# Editing an antibody against a phage regulatory protein

The surface this antibody covered was mostly helical. One stretch offered hydrophobic side chains, leucine, methionine and isoleucine among them, and around it lay several arginines, a lysine and a tyrosine. The target was a regulatory protein from an unclassified Caudoviricetes phage, or possibly one domain of it, and the binder was an antibody Fv.

Target sequence: MPRLAKSKEDKQRQSLVDAIDLYMIGKIRSGADSRTAARSLGIPYSTLNKRRQNPGSFTLREIQFIANVLNVSVPSLLGEKD

Starting antibody: VH: EVQLVESGGGLIQPGGSLRLSCVVSGFTSSIYVISWIRQAPGKGLEWVSVIFDLGDTRYADSVKGRFTISRDSSQNTLYLQMNSLRAEDTAVYYCARDVFIFDAWGQGTLVTVSS VL: DIQMTQSPSPLSASVGDRVTITCQASQDDDLSINWYQQKPGKAPKLLIHDTDSLEAGVPSRFSGSGSGTDFTFTISSLQPEDIATYYCQQDDTYPYTFGGGTKVEIK

Predicted complex (target, then binder):
Amino acid sequence: MPRLAKSKEDKQRQSLVDAIDLYMIGKIRSGADSRTAARSLGIPYSTLNKRRQNPGSFTLREIQFIANVLNVSVPSLLGEKD
Amino acid sequence: EVQLVESGGGLIQPGGSLRLSCVVSGFTSSIYVISWIRQAPGKGLEWVSVIFDLGDTRYADSVKGRFTISRDSSQNTLYLQMNSLRAEDTAVYYCARDVFIFDAWGQGTLVTVSS
Amino acid sequence: DIQMTQSPSPLSASVGDRVTITCQASQDDDLSINWYQQKPGKAPKLLIHDTDSLEAGVPSRFSGSGSGTDFTFTISSLQPEDIATYYCQQDDTYPYTFGGGTKVEIK
């Protein structure tokens, strides 16, 4: 079967998850527990894990808050040029 | 696809040393976290050690001071140096990708510590 | 450290039975729990993350639930290929800890 190209939405979802994972790894590396790290993104840890495994489930509010915490624009968070 | 392959297990006498290797491939990011997890024969799973992307390490109390986890970034290889081995260290040793869940595991390498 | 207490261990059941495994955390820290399947001679395989989220390719007969300190893993209709040991795991803080395992056998 031919290889299918990832959709724009798939690439955006992967970009969001990658950004979250890098942030979480950084916080845990510096001594935070997983729950404290997730709270700094404004999301309970169990909810963040659910969202990461199904990124289309992030609400606009959650995405906007995460972008603010990471100090990036929402388009940049989703792997787009500003 | 992410792949992890352990090697270096074998039979060793108490007090001896072994170094385990974990070769990783297929990661889409150069930033990754790897743990060693072990399983004594007929027993459950025990987390042993983690190395973070910048080289920071953490250890289970049962192995602190005896085991050292390290990374050779030039070959995508992680090591577990095991010194002062005891019978209770006998286990299959797995390396696993650690993104808060262990979603990719190697096949394991057996370490037997016996007289 | 967060201790995970898993029961029953072992468990014998017949093909077609509903199988329930429980896992209790020593602390109520808003945990999420992962569930692993380990078949003899194989590495553990992640089945469920975040308490109730099935990994891709995992049959729908597997499910997880729970909150607080009490978590449950269920096989709705046991199949012969489900003979394995099942482990829960907390991922909140190091050391990440596993339950003691539940070996599921066919009667």
């Amino acid at each position: 079967m031919p290889r299918l190209a990832k959709s724009k939405e798939d690439k955006q979802r992967q970009s969001l998850v990658d950004a979250i994972d890098l942030y979480m790894i950084g916080k845990i590396r510096s001594g935070a527990d997983s729950r404290t790290a997730a709270r700094s993104l404004g999301i309970p840890y169990s909810t963040l894990n659910k969202r990461r495994q199904n990124p289309g489930s992030f609400t606009l509010r959650e995405i906007q808050f995460i972008a603010n915490v990471l100090n990036v624009s929402v388009p940049s968070l989703l792997g787009e040029k500003d | 696809e992410v792949q992890l392959v352990e090697s270096g297990g074998g039979l060793i006498q108490p007090g001896g040393s072994l170094r385990l290797s974990c070769v990783v491939s297929g990661f889409t990011s150069s930033i990754y976290v790897i743990s060693w997890i072990r399983q004594a024969p007929g027993k459950g799973l025990e987390w042993v050690s983690v190395i973070f992307d910048l080289g920071d390490t953490r250890y289970a109390d049962s192995v602190k001071g005896r085991f050292t986890i390290s990374r050779d970034s030039s070959q995508n290889t992680l090591y577990l140096q095991m010194n002062s081995l005891r019978a209770e260290d006998t286990a299959v040793y797995y390396c696993a990708r650690d993104v808060f869940i262990f979603d990719a595991w190697g096949q394991g390498t057996l370490v037997t510590v016996s007289s | 450290d967060i201790q995970m207490t898993q029961s029953p261990s072992p468990l014998s059941a017949s093909v077609g039975d509903r199988v329930t495994i429980t896992c209790q955390a020593s602390q109520d820290d808003d945990l999420s729990i992962n569930w692993y399947q380990q078949k003899p001679g194989k590495a553990p395989k992640l089945l469920i993350h975040d308490t109730d989220s099935l990994e891709a390719g995992v049959p729908s007969r597997f499910s997880g639930s729970g909150s607080g300190t009490d978590f449950t893993f269920t096989i709705s209709s046991l199949q012969p290929e489900d003979i394995a040991t099942y482990y829960c795991q907390q991922d909140d803080t190091y050391p990440y800890t596993f339950g003691g395992g539940t070996k599921v056998e066919i009667k």

Every structure and binding change we will see was computed by a model, and none was measured. Residues are numbered sequentially along each chain, rather than by an antibody convention.

At the start, the heavy chain covered target L22, M24, I25, I28, R29 and R52. The light chain reached target S34 and R35 and the stretch from Y45 to Q53. Each candidate was made from the current lead, initially this starting antibody, and compared with it.

## 1. Heavy-chain F100M and light-chain Y94S

With heavy-chain F100M and light-chain Y94S, predicted affinity came out behind the current lead. Heavy-chain F100, in CDR-H3, had packed against target M24, I28 and R52, while light-chain Y94 only grazed target I28. Giving up both rings may have loosened the fit, but the candidate could not be placed reliably, so its contacts were unknown.

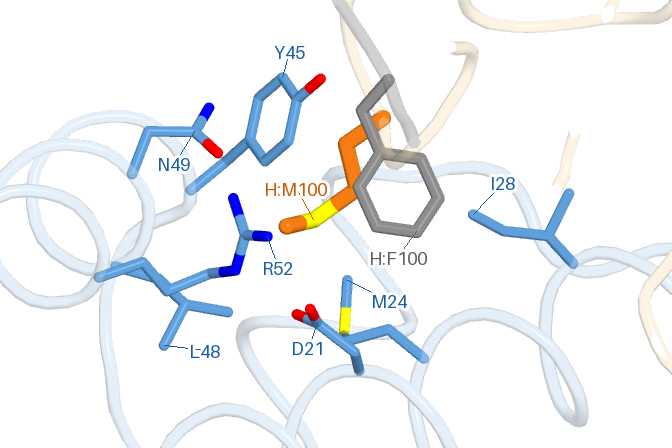
Heavy-chain F100M near target M24, I28 and R52, with the old side chain gray, the new one orange and target residues blue. The close-ups each come from a single predicted structure, whose polar contacts are dashed; only those that persist from model to model count as bonds in the text.

## 2. Heavy-chain D53Q and light-chain D30Y

Given heavy-chain D53Q and light-chain D30Y, the antibody was expected to bind worse. Heavy-chain D53 had formed a salt bridge with target R29, and the backbone of light-chain D30 had hydrogen-bonded to target R35. Neutral glutamine cannot form that bridge, a plausible cost, though the pose was too uncertain to confirm it.

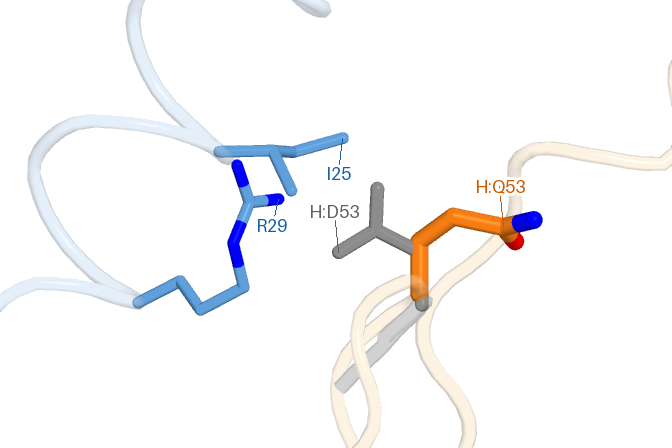
Heavy-chain D53Q near target I25 and R29, with the candidate laid onto the earlier pose.

## 3. Heavy-chain I101L, light-chain D29L and D91N

Heavy-chain I101L with light-chain D29L and D91N earned a prediction of greatly enhanced affinity. Heavy-chain 101 went from no stable contact to brushing target Q53. Light-chain 29 lost its backbone hydrogen bond to target R35, but neighboring D28 gained one. Light-chain D91 had bonded to target S34 and Y45 and packed against the tyrosine, whereas N91 made just a backbone hydrogen bond to Y45.

Elsewhere, heavy-chain S29 and I31 reached target D18, and light-chain D92 no longer sat close to the similarly charged target D33. Shedding two acids may have let the loops settle more comfortably, although no single edit could be credited. All three were carried forward.

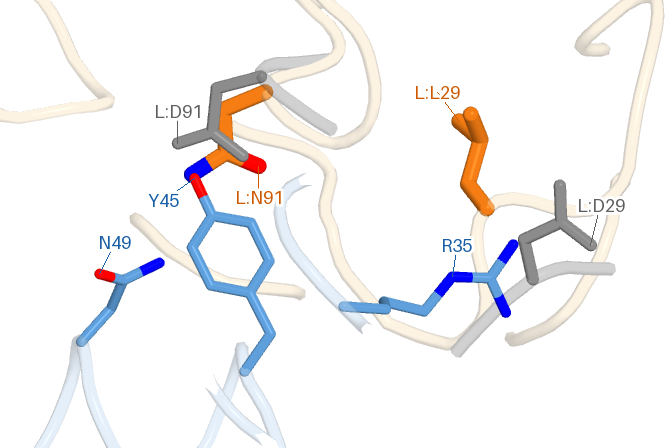
Light-chain D91N and D29L with target R35, Y45 and N49.

## 4. Light-chain S32R and D52T

Light-chain S32R and D52T together hurt predicted binding badly. Light-chain S32 had rested against target Y45, and light-chain D52 had paired with the charge of target K50. No dependable pose emerged, but arginine may have crowded a small site, and threonine could not have kept the salt bridge.

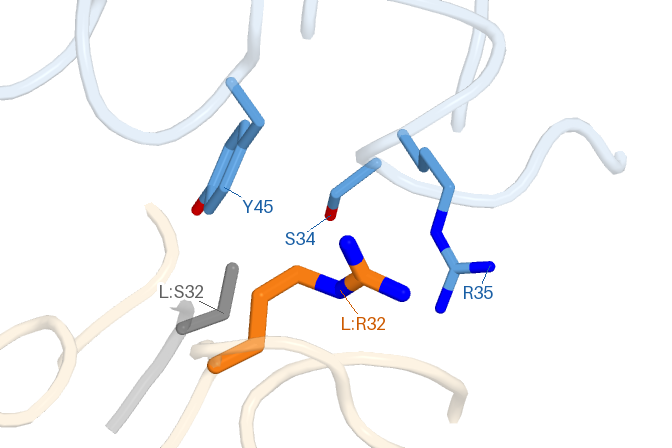
Light-chain S32R with target S34, R35 and Y45.

## 5. Heavy-chain I31L and F100L

In the modelled complex, heavy-chain I31L with F100L bound more favorably than the current lead. In CDR-H1, I31 had touched target D18 and L22, while L31 lay against D21, L22 and I25. Heavy-chain L100 kept target M24 and R52 but gave up the phenylalanine's contacts with I25 and I28.

Heavy-chain V99 now packed against target D21 and I25, and light-chain S53 bonded to target K50, though heavy-chain hydrogen bonds to target Q14 and D18 disappeared. The leucines perhaps let the loops fit the hydrophobic helix face better. Both edits were kept.

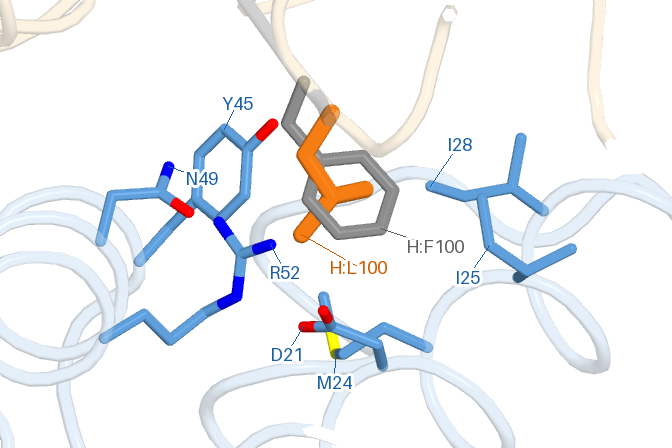
Heavy-chain F100L among target M24, I25, I28 and R52.

## 6. Light-chain L29K and D50L

Light-chain L29K with D50L left predicted affinity far behind the current lead. Light-chain L29 had only skimmed target R35, while light-chain D50 packed against target K50 and bonded to it through the backbone. Adding a positive charge and removing a negative one probably suited this basic surface poorly, but the model gave no trustworthy pose.

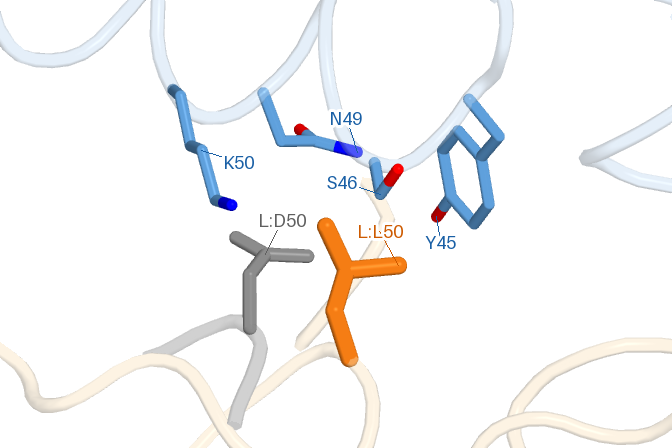
Light-chain D50L with target Y45, S46, N49 and K50.

## 7. Heavy-chain V99F and L100M, light-chain L31I

Once given heavy-chain V99F and L100M plus light-chain L31I, the antibody was expected to bind much worse. Heavy-chain V99 had covered target D21 and I25, heavy-chain L100 had covered M24 and R52, and light-chain L31 had met S46. All three stayed hydrophobic, which pointed to shape as the problem, though the new arrangement was unresolved.

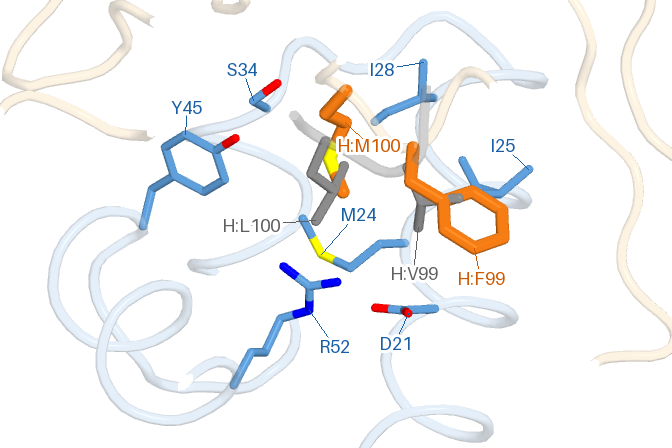
Heavy-chain L100M and V99F near target D21, M24, I25 and R52.

## 8. Light-chain D28E and L29T

The prediction marked light-chain D28E with L29T as strongly affinity-reducing. Light-chain D28 had held target R35 by a salt bridge and a backbone hydrogen bond, with L29 just touching it. Neither replacement kept a stable contact, and light-chain D92 again approached target D33. Preserving the negative charge was apparently not enough to keep CDR-L1 in place.

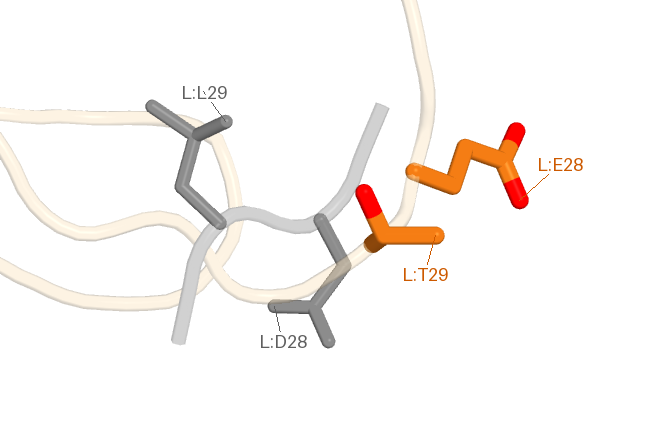
Light-chain D28E and L29T, with the old binder laid onto the new pose and no target residue close enough to draw.

## 9. Light-chain L31N and N91I

Changing the light chain by L31N and N91I hurt binding in the model. Light-chain 31 traded packing against target S46 for a hydrogen bond. Light-chain I91 packed against target Y45, and its backbone bonded to S34 instead of Y45. Those exchanges looked reasonable, but heavy-chain L31 lost target I25 and heavy-chain V99 lost target D21, so the cost may have fallen across the interface.

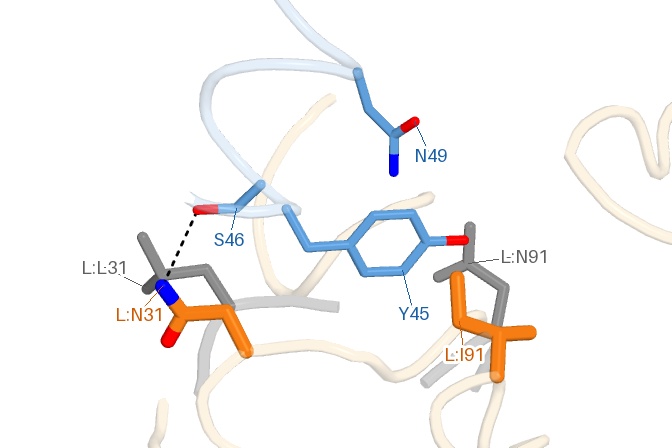
Light-chain N91I and L31N with target Y45, S46 and N49.

## 10. Light-chain S53R and Y94S

Modelled against the target, light-chain S53R with Y94S bound far less favorably than the current lead. Light-chain S53 had hydrogen-bonded to target K50, and arginine now packed there, bringing two positive charges together. Light-chain 94 still only grazed target I28. Repulsion was a likely contributor, as was lost heavy-chain packing against target D21, I25 and I28.

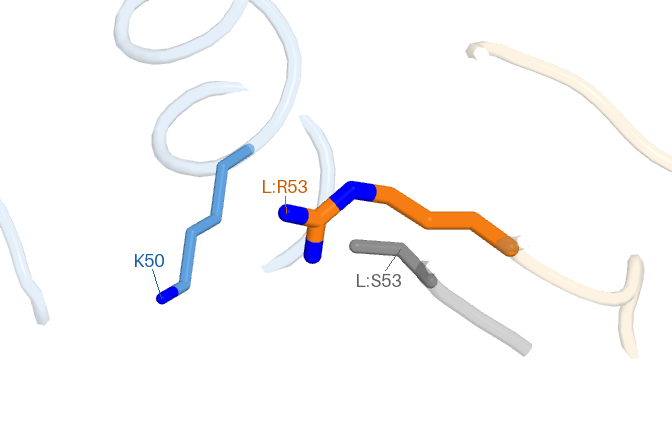
Light-chain S53R beside target K50.

## 11. Heavy-chain F52H and L54R

For heavy-chain F52H with L54R, computed affinity fell far short of the current lead. In CDR-H2, F52 had packed against target I28 and R29, and L54 against R29. This candidate's placement was unreliable, but histidine offers a less hydrophobic ring, and an arginine would probably repel target R29.

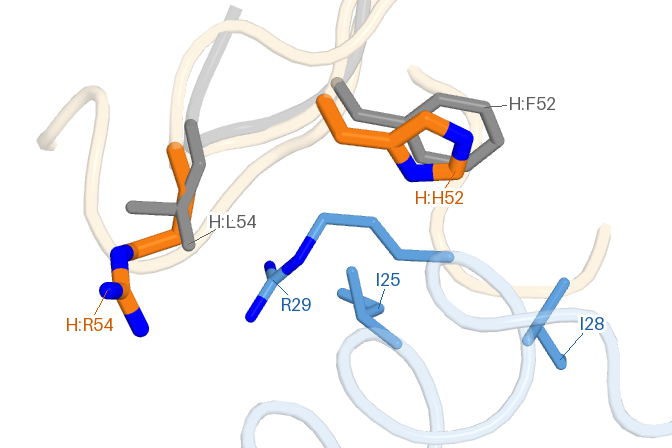
Heavy-chain F52H and L54R with target I25, I28 and R29.

## 12. Light-chain S53T and Y96D

An antibody given light-chain S53T and Y96D was predicted to bind much more weakly. Light-chain S53 had bonded to target K50, and light-chain Y96 had lightly touched target I28, S34 and Y45. Threonine retains a hydroxyl, so replacing a ring with an acid was the bigger chemical change. Without a credible pose, the cause remained open.

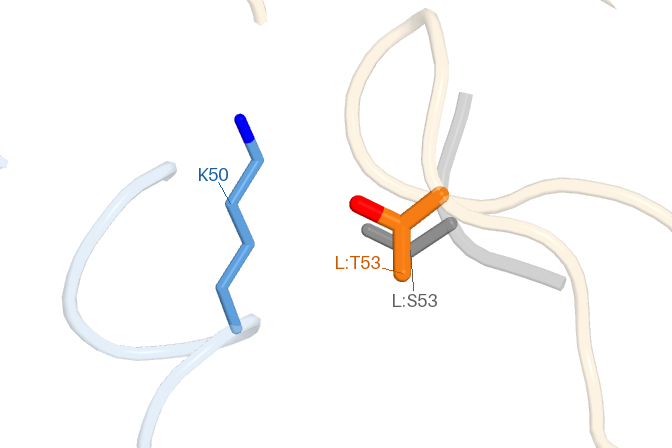
Light-chain S53T beside target K50.

## 13. Light-chain S53Y and Y96R

Light-chain S53Y with Y96R was predicted to enhance affinity. Light-chain Y53 exchanged serine's hydrogen bond for packing against target K50 and Q53, while light-chain R96 merely brushed target Y45. Heavy-chain L100 also gained target I25, and light-chain D50 bonded to target S46.

An aromatic ring can lie along a lysine's carbon chain without repelling its charge, which may explain the gain, though R96 could also have contributed. This candidate became the current lead.

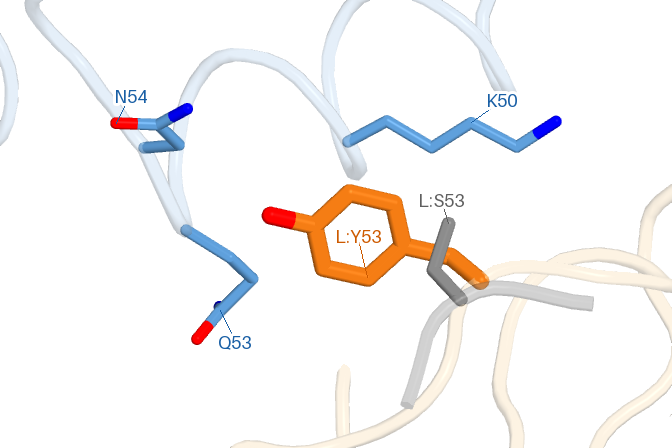
Light-chain S53Y with target K50, Q53 and N54.

## 14. Heavy-chain D53N and L100W, light-chain L29R

Combining heavy-chain D53N and L100W with light-chain L29R severely hurt predicted binding. Heavy-chain N53 lost the salt bridge to target R29, although heavy-chain D56 picked one up. Heavy-chain W100 left target I25, kept M24 and R52, reached Y45, L48 and N49, and hydrogen-bonded to D21. Light-chain R29 paired with target D33.

Yet light-chain D28 released target R35, and heavy-chain V99 lost its backbone bond to target R52. The new contacts seemed to come at the expense of more useful ones.

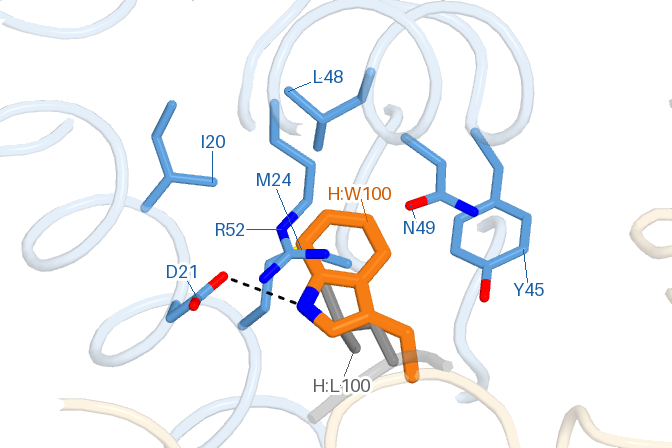
Heavy-chain L100W among target D21, M24, Y45, L48, N49 and R52.

## 15. Heavy-chain L100E and light-chain H49S

In the computed complex, heavy-chain L100E with light-chain H49S bound much less favorably. Heavy-chain L100 had nestled against target M24, I25 and R52, and light-chain H49, a framework residue, against target K50 and Q53. The pose was doubtful, but burying an acid among hydrophobic groups would likely be costly, and serine would cover less than histidine.

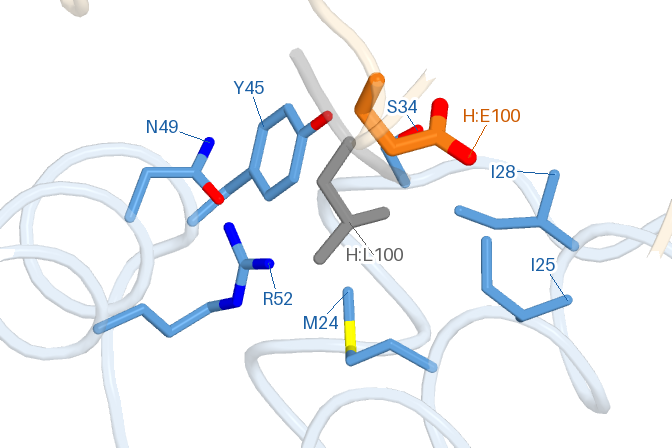
Heavy-chain L100E near target M24, I25 and R52, with the candidate laid onto the earlier pose.

## 16. Heavy-chain D53E and light-chain Y53V

With heavy-chain D53E and light-chain Y53V, predicted affinity came out far behind the current lead. Heavy-chain E53 preserved the salt bridge to target R29. Light-chain V53 still touched target K50 but no longer Q53. Light-chain H49 lost target K50, light-chain D50 lost its bond to target S46, and light-chain D92 approached target D33 again. Removing the ring may have unsettled this edge, although the longer acid could not be ruled out.

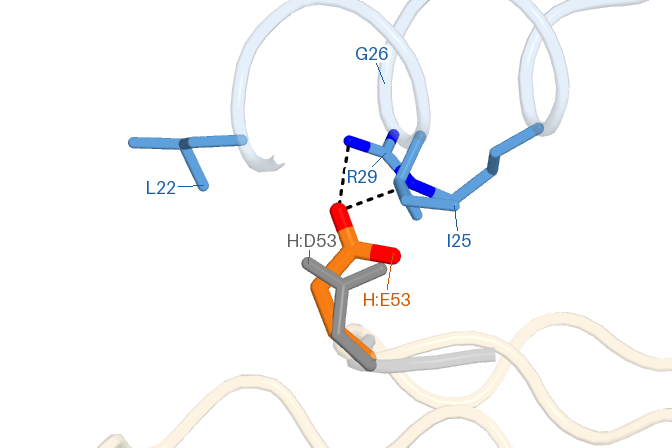
Heavy-chain D53E with target L22, I25, G26 and R29.

## What this target wanted from a binder

The best design overall was candidate 13, with a confidently modelled interface and far better predicted binding than the start. It carried heavy-chain I31L, F100L and I101L, and light-chain D29L, S53Y, D91N and Y96R.

Final antibody: VH: EVQLVESGGGLIQPGGSLRLSCVVSGFTSSLYVISWIRQAPGKGLEWVSVIFDLGDTRYADSVKGRFTISRDSSQNTLYLQMNSLRAEDTAVYYCARDVLLFDAWGQGTLVTVSS VL: DIQMTQSPSPLSASVGDRVTITCQASQDLDLSINWYQQKPGKAPKLLIHDTDYLEAGVPSRFSGSGSGTDFTFTISSLQPEDIATYYCQQNDTYPRTFGGGTKVEIK

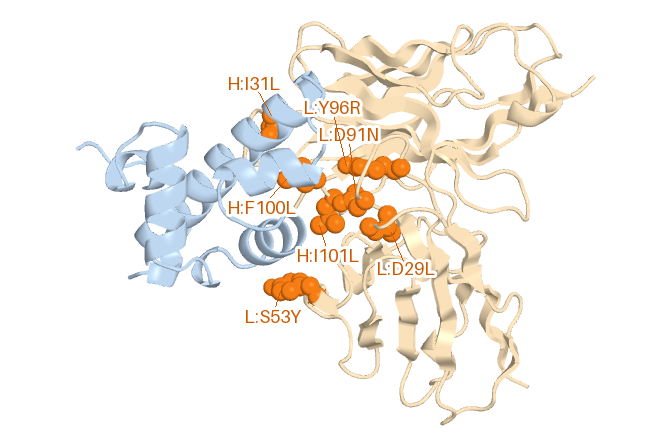
The final complex, with the target pale blue, the binder pale orange and side chains that differ from the start as orange spheres.

Because edits always came in groups, preferences at single positions remained inferences. Over the target's hydrophobic face, from L22 to I28, the predictions favored moderately sized aliphatic side chains at heavy-chain 31, 99 and 100, alongside the ring of heavy-chain F52.

Around that core they favored acids facing bases: heavy-chain D53 at target R29, light-chain D28 and D92 at target R35, and light-chain D52 at target K50. Along the target's Y45 to Q53 stretch, they favored small or polar residues at light-chain 32, 50 and 91, with light-chain H49 and Y53 laying rings against target K50 and Q53.

The predictions argued against extra bulk or charge at heavy-chain 99 and 100, positive side chains directly facing target R29, R35 or K50, and poses that pushed light-chain D92 toward target D33. Above all, they disfavored new contacts gained by disturbing the fit elsewhere.